# Changing a nanobody's loops against ribosomal protein bS16

The target is small ribosomal subunit protein bS16 from an unclassified member of candidate division Zixibacteria.

Target sequence: MPVTIRLRRMGANKRAFYRFAVADSRMPRDGRFIEFIGHYHPIYQPAQVELKEDKVFGWLKKGAQMSGTVESIFRNIGLLRKWEALKKGEDVSSLTIAKQLPERARKKRRKAKDKTVAEVKPEAEAKT

Starting nanobody, numbered sequentially along the chain: EVQLVESGGGLVQPGGSLRLSCAASGFSIRYFMMSWVRQAPGKGLEWVSYIDQLLNEINYADSVKGRFTISRDNSKNTLYLQMNSLRAEDTASYYCARSFSPGSGPDVWGQGTLVTVSS

In silico complex, binder last:
């Protein structure tokens, strides 16, 4: 059964937050779910992330997929780096997972980038 | 350095009990499948039990079900095997082993601890 880790909106209007939910990939986003494995509070600056780390790794070990937004969050807090080190059998005791998303610098105009290197191409760092 | 060190083996009478320990260093046992494997004198390796905390799985070989209990203490980074109702056929060297998942072979082994069950 394909399983995906998704964000599920919770809470009232002006105080909405999200939970990380594990669900059958075929179900609607707001349908039934298997379990919650964390919380995401985008209203805070910086945004707050709280995860049941062992449950996340357990689902990844079972082959769970991640929605694009979940994957971005997990990458930015260092969870995916720890997961790859774990899979290789490396000592991960020094690899801590952040509880906050990095505060974004003012959005750069990547597409209106510096004209001195205008011959190019710069897609190298899109995924941080 | 990744290491596994077993202890707790010894001589015990049939029907007796022993608890084996496996101290791990260099990694956290909570992320891996941890196993006990034994080798009777003159025989090949026989899988005994495994625990995989992340998958929430515990399993035993039929020959030891109901008599042996695998467990762990994450704070001490130590795996245990409680052996009750011991029989002569349980005489073996007992090894602790680490694997990433049930589908992987072990990549780290301990040196073993000898258990002798004799009248």
């Amino acid at each position: 059964m394909p399983v995906t880790i998704r964000l599920r909106r919770m809470g009232a209007n002006k105080r909405a937050f999200y939970r990380f939910a594990v669900a059958d990939s075929r179900m609607p986003r707001d349908g039934r779910f298997i379990e919650f494995i964390g919380h995401y509070h985008p209203i805070y600056q910086p945004a707050q992330v709280e995860l049941k780390e062992d449950k996340v790794f357990g689902w990844l070990k079972k082959g769970a997929q991640m929605s694009g937004t979940v994957e971005s969050i997990f990458r930015n807090i260092g969870l995916l780096r720890k997961w790859e080190a774990l899979k290789k059998g490396e000592d991960v005791s020094s690899l801590t997972i952040a509880k906050q998303l990095p505060e974004r610098a003012r959005k750069k105009r990547r597409k209106a980038k510096d004209k001195t290197v205008a011959e190019v191409k710069p897609e190298a760092e899109a995924k941080t | 350095e990744v290491q596994l060190v077993e202890s707790g083996g010894g001589l015990v009478q049939p029907g007796g009990s022993l608890r084996l320990s496996c101290a791990a260093s260099g990694f956290s046992i909570r992320y891996f499948m941890m196993s006990w494997v034994r080798q009777a004198p003159g025989k090949g390796l026989e899988w005994v039990s495994y625990i995989d905390q992340l998958l929430n799985e515990i399993n035993y070989a039929d020959s030891v079900k109901g008599r042996f209990t695998i467990s762990r203490d994450n704070s001490k980074n130590t795996l245990y095997l409680q052996m009750n109702s011991l029989r002569a056929e349980d005489t073996a060297s007992y090894y602790c082993a680490r694997s990433f998942s049930p589908g992987s072979g072990p990549d780290v082994w301990g040196q073993g601890t000898l258990v002798t069950v004799s009248s």

All structures and effects here are computed, not measured, and come from comparing predicted interfaces.

## Contacts across the three loops

The first mutant combines R30->Y and F32->Y in CDR1 with F100->L and S101->N in CDR3. In the starting design, our reference, R30 forms a salt bridge with target D54, F32 rests on target G89, and S101 grazes target K61. F100 lies against target K61, W83, L86 and K87, with a backbone hydrogen bond to K61. Computed binding goes down sharply. The mutant cannot be placed reliably on the target, and no single mutation can be blamed.

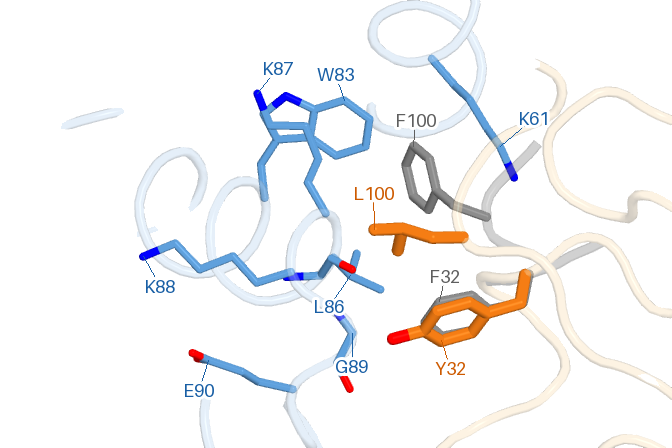
F100->L and F32->Y, overlaid on the reference pose near target K61, W83, L86, K87 and G89, with old side chains gray, new ones orange and target residues blue. In every panel, a dashed line is a polar contact in that particular model; the description keeps to bonds found in a majority of the models.

L55->G removes a CDR2 side chain that leans on K61 and K62 of a target helix. This mutant scores far below the reference, and its position on the target is uncertain. Glycine probably leaves the hydrocarbon stems of those lysines uncovered, and it may also loosen the loop.

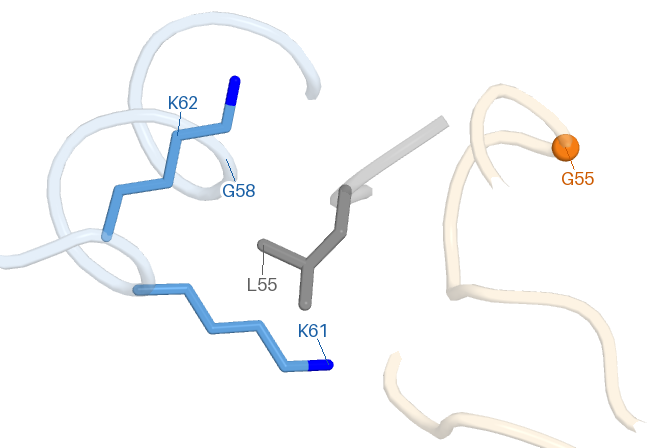
L55->G, overlaid on the reference pose beside target G58, K61 and K62.

Next comes F100->L alone, replacing the ring that sits among target K61, W83, L86 and K87. The mutation is expected to hurt. Leucine keeps the backbone hydrogen bond to K61 but nestles only against K87, while binder L55 picks up target G58. Being hydrophobic seems insufficient here: the broad ring apparently spans a patch that leucine cannot.

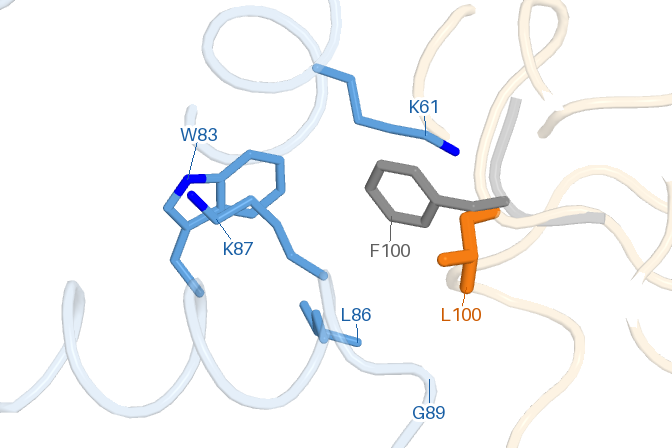
F100->L with target K61, W83, L86 and K87.

F32->Y, also on its own, adds a hydroxyl to the CDR1 ring resting on target G89. Computed binding goes up, and this mutant becomes the reference. Y32 hydrogen-bonds to the backbone of target L86, near the end of a helix. Backbone carbonyls are often left unpaired at helix ends, which may explain why a hydroxyl suits this spot.

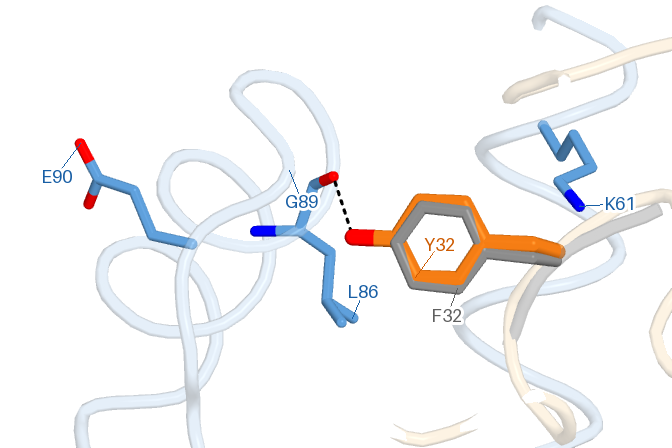
F32->Y with target K61, L86, G89 and E90.

In CDR2, N56->E puts a negative charge on a residue with no stable contact to the target. It is expected to enhance affinity and is carried forward with Y32. The glutamate only brushes target K55, so direct contact explains little, though attraction to this lysine-rich helix is plausible.

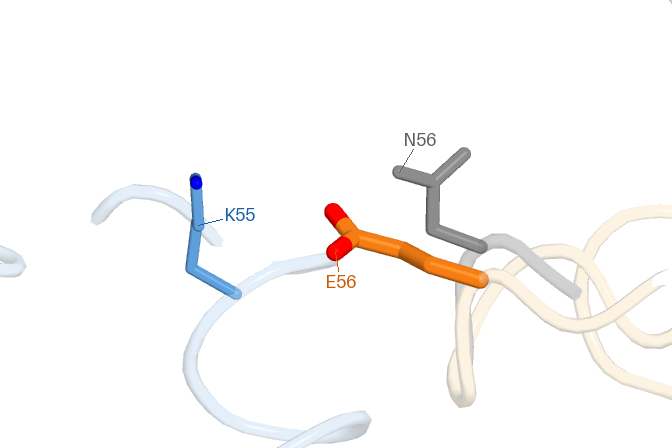
N56->E near target K55.

## Around CDR1 and the target's helices

Y31->S shortens a CDR1 residue that hydrogen-bonds to target E53 and K82, lies against F57 and L86, and bonds through its backbone to K61. The mutant scores far below the reference. Only the backbone bond survives. Serine has a hydroxyl too, but presumably lacks both the reach to the polar partners and the ring that covers the hydrophobic ones.

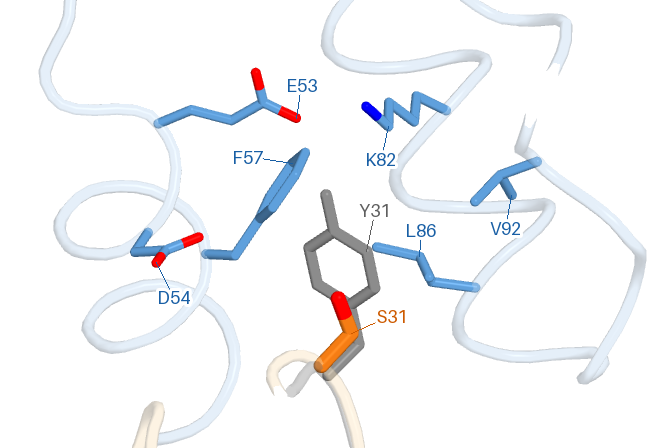
Y31->S with target E53, F57, K82, L86 and V92.

The next mutant carries G26->E, Y31->K, L55->P and R98->P. Binder G26 has no lasting contact, Y31 bridges the target helices at F57 and L86, L55 covers target K61 and K62, and R98 in CDR3 just reaches target G89. The set is expected to reduce affinity greatly, and no dependable complex emerges. Losing the Y31 ring is a reasonable suspect given the serine result, but the prolines could also distort their loops.

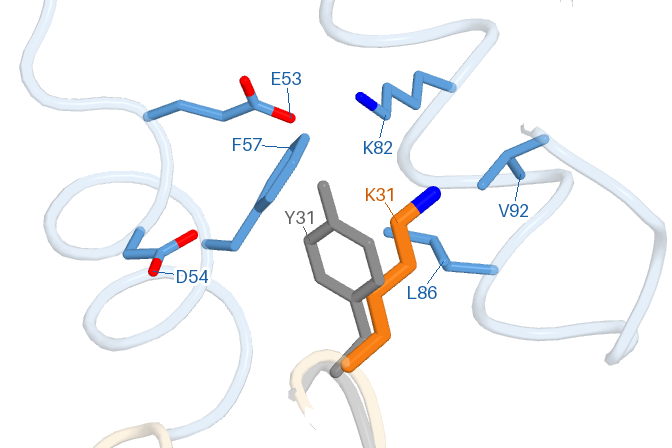
Y31->K, overlaid on the reference pose among target E53, F57, K82 and L86.

R30->K, Y32->R, L54->D and R98->K arrive together. R30 pairs with target D54, Y32 touches target L86 and G89, and R98 skims G89. Binder L54, in CDR2, sits against target D54, F57 and K61. Computed binding drops steeply, leaving the binding mode unresolved. An aspartate facing the target's own D54 could be repelled, and arginine may not reproduce the fit of Y32, but neither effect is isolated.

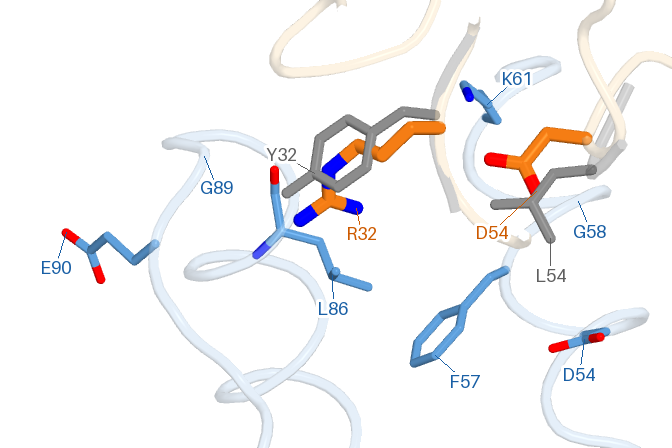
L54->D and Y32->R, overlaid on the reference pose near target D54, F57, K61, L86 and G89.

Another mutant joins R30->H, L55->T, P102->V and G105->P. R30 holds the salt bridge to target D54 and L55 rests on target K61 and K62, while the two CDR3 positions make no steady contact. It scores above the reference and replaces it, with all four mutations kept.

H30 now hydrogen-bonds to target D54 and lies against it, and T55 fits against target G58 as well as both lysines. Binder Y31 settles against target K82, while Y32 loses target G89 and L54 loses target F57. V102 and P105 still stay clear of the target. Threonine may offer a compact surface that glycine lacks, and proline may stiffen CDR3, but the gain belongs to the group.

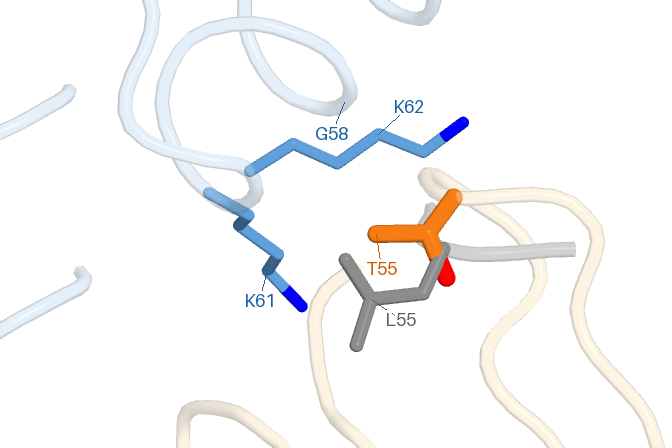
L55->T with target G58, K61 and K62.

From this reference come H30->Y, Y31->F, Y32->S and T55->W. H30 bonds to target D54, Y31 bonds to target K82 amid F57, L86 and V92, Y32 bonds to the target's L86 backbone, and T55 lies by target G58, K61 and K62. The combination is expected to hurt badly, and its placement is unreliable. Possible causes include the missing hydroxyl at 31, the shorter reach at 32 and a tryptophan crowding the helix.

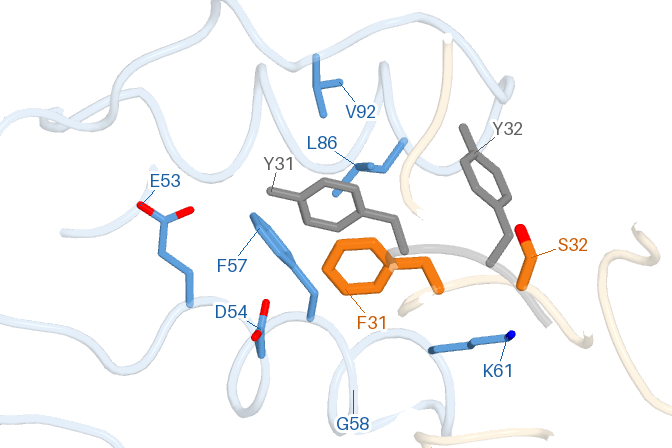
Y31->F and Y32->S with target F57, K61, L86 and V92.

## CDR2 and the neighboring aromatic residues

Y31->H, Y32->I, D52->K and L54->V alter both tyrosines that meet target L86, along with two CDR2 residues. Binder D52 forms a salt bridge with target K61, and binder L54 rests on target D54 and K61. Computed binding falls a long way, with no convincing docked arrangement. Turning a salt bridge into two facing lysines is likely unfavorable, although the other mutations may contribute.

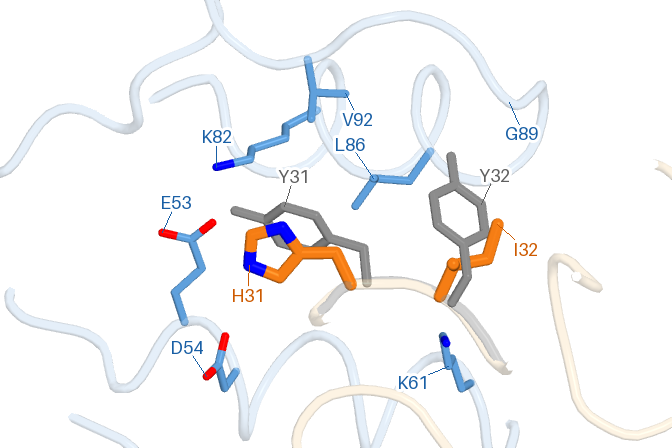
Y31->H and Y32->I, overlaid on the reference pose near target K61, K82, L86 and V92.

E57->Y exchanges an acidic CDR2 residue, which has no consistent contact with the target, for an aromatic one. This is expected to reduce affinity severely, and the complex becomes uncertain. Contacts do not explain the result. The glutamate might attract the target's lysines from a distance, or the tyrosine might disturb the loop.

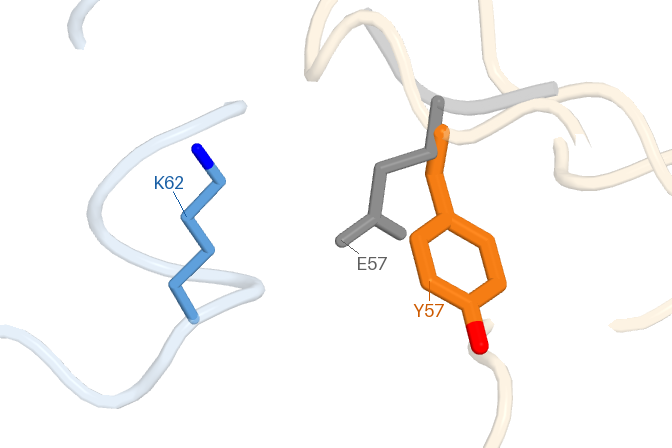
E57->Y, overlaid on the reference pose near target K62.

Y31->F, Y32->K, D52->E and R98->Y are made together. They affect the Y31 hydrogen bond to target K82, the Y32 bond to the target's L86 backbone, the D52 salt bridge to target K61, and the faint contact of R98 with target G89. The mutant scores far below the reference and finds no trustworthy orientation. Both tyrosine hydroxyls are gone, and glutamate keeps the charge at 52 but shifts its position. Any of these could matter, as could the new ring at 98.

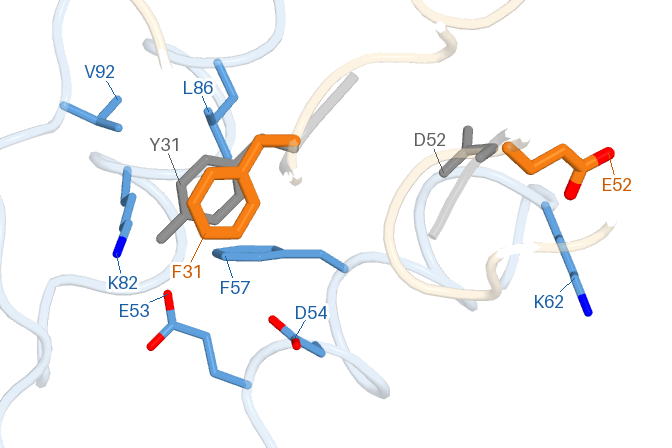
Y31->F and D52->E, overlaid on the reference pose near target E53, F57, K62, K82 and L86.

Y32->W enlarges the ring that touches target L86 and hydrogen-bonds to its backbone. Computed binding goes down. Tryptophan lies against target L86 and G89 but makes no such bond. Since tyrosine also does better than phenylalanine, a well-placed hydroxyl appears to be worth more here than extra aromatic surface.

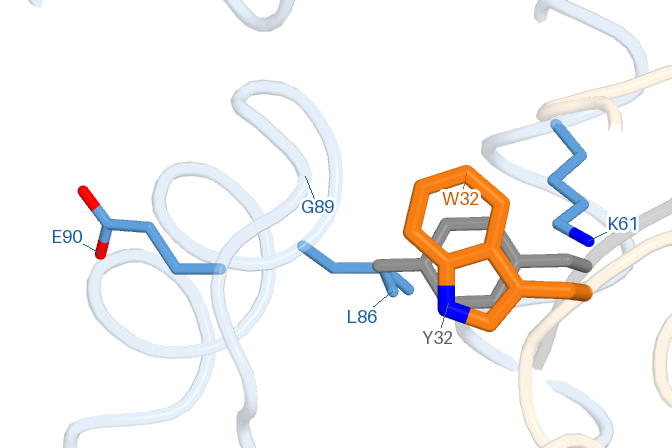
Y32->W with target K61, L86, G89 and E90.

F100->S puts a small polar residue in place of the CDR3 ring wedged among target K61, W83, L86 and K87. It is expected to hurt greatly, and the nanobody no longer has a well-defined place on the target. Together with the milder loss for leucine, this suggests that the patch needs a large nonpolar side chain.

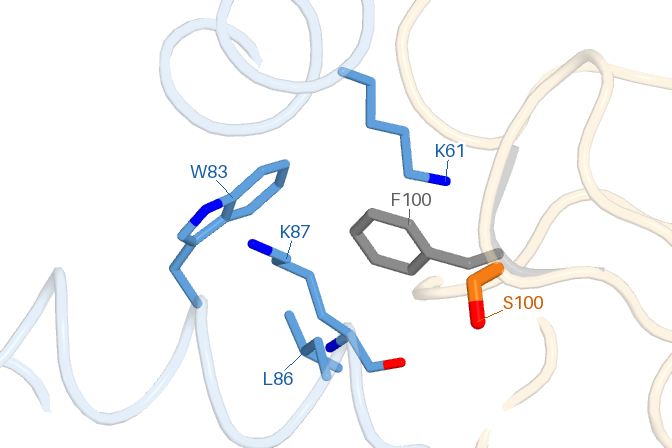
F100->S, overlaid on the reference pose among target K61, W83, L86 and K87.

L54->I changes only the branching of the CDR2 side chain that lies on target D54 and K61. The mutant scores far below the reference, with no reliable placement to inspect. Isoleucine branches closer to the backbone, so it may fit poorly against the helix or strain the loop.

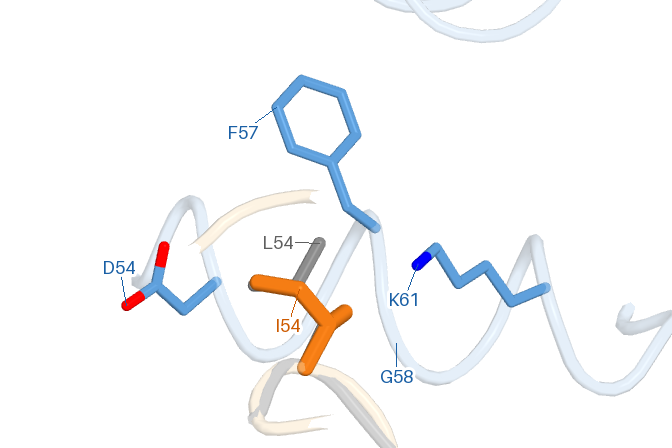
L54->I, overlaid on the reference pose beside target D54, F57, G58 and K61.

## The interface as a whole

The best design carries R30->H, F32->Y, L55->T, N56->E, P102->V and G105->P. Its computed binding is far above that of the start, and its interface is predicted with confidence. In this complex, binder E56 forms a salt bridge with target K55.

Best design: EVQLVESGGGLVQPGGSLRLSCAASGFSIHYYMMSWVRQAPGKGLEWVSYIDQLTEEINYADSVKGRFTISRDNSKNTLYLQMNSLRAEDTASYYCARSFSVGSPPDVWGQGTLVTVSS

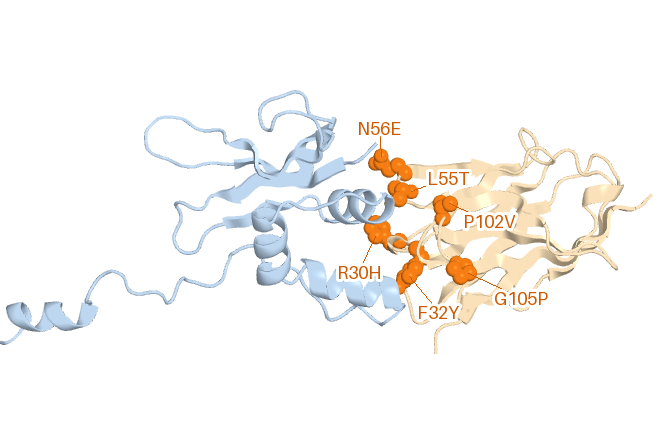
The whole final complex, with the target pale blue, the binder pale orange and the side chains that differ from the start as orange spheres.

The predictions favor a binder that surrounds target K61 and covers the hydrophobic surface beside it with aromatic rings. Y31 supplies a ring for target F57, L86 and V92 and a hydrogen bond to K82. F100 spans target K61, W83, L86 and K87, and Y32 offers its hydroxyl to the target's L86 backbone.

Along the helix from target D54 to K62, the favored design has leucine at 54, a modest side chain such as threonine at 55, and histidine at 30 bonding to target D54. Acidic binder residues complement the lysines, with D52 meeting K61 and E56 meeting K55. Support for H30 and T55 comes only from a combined mutant, and D52 is never changed alone.

The predictions argue against shrinking Y31 or F100, losing the hydroxyl at 32, and placing isoleucine at 54, glycine at 55 or tyrosine at 57. Mutants that replace several contact residues and sacrifice one of the key aromatics all score far lower, so those rings are best kept while the edges are varied.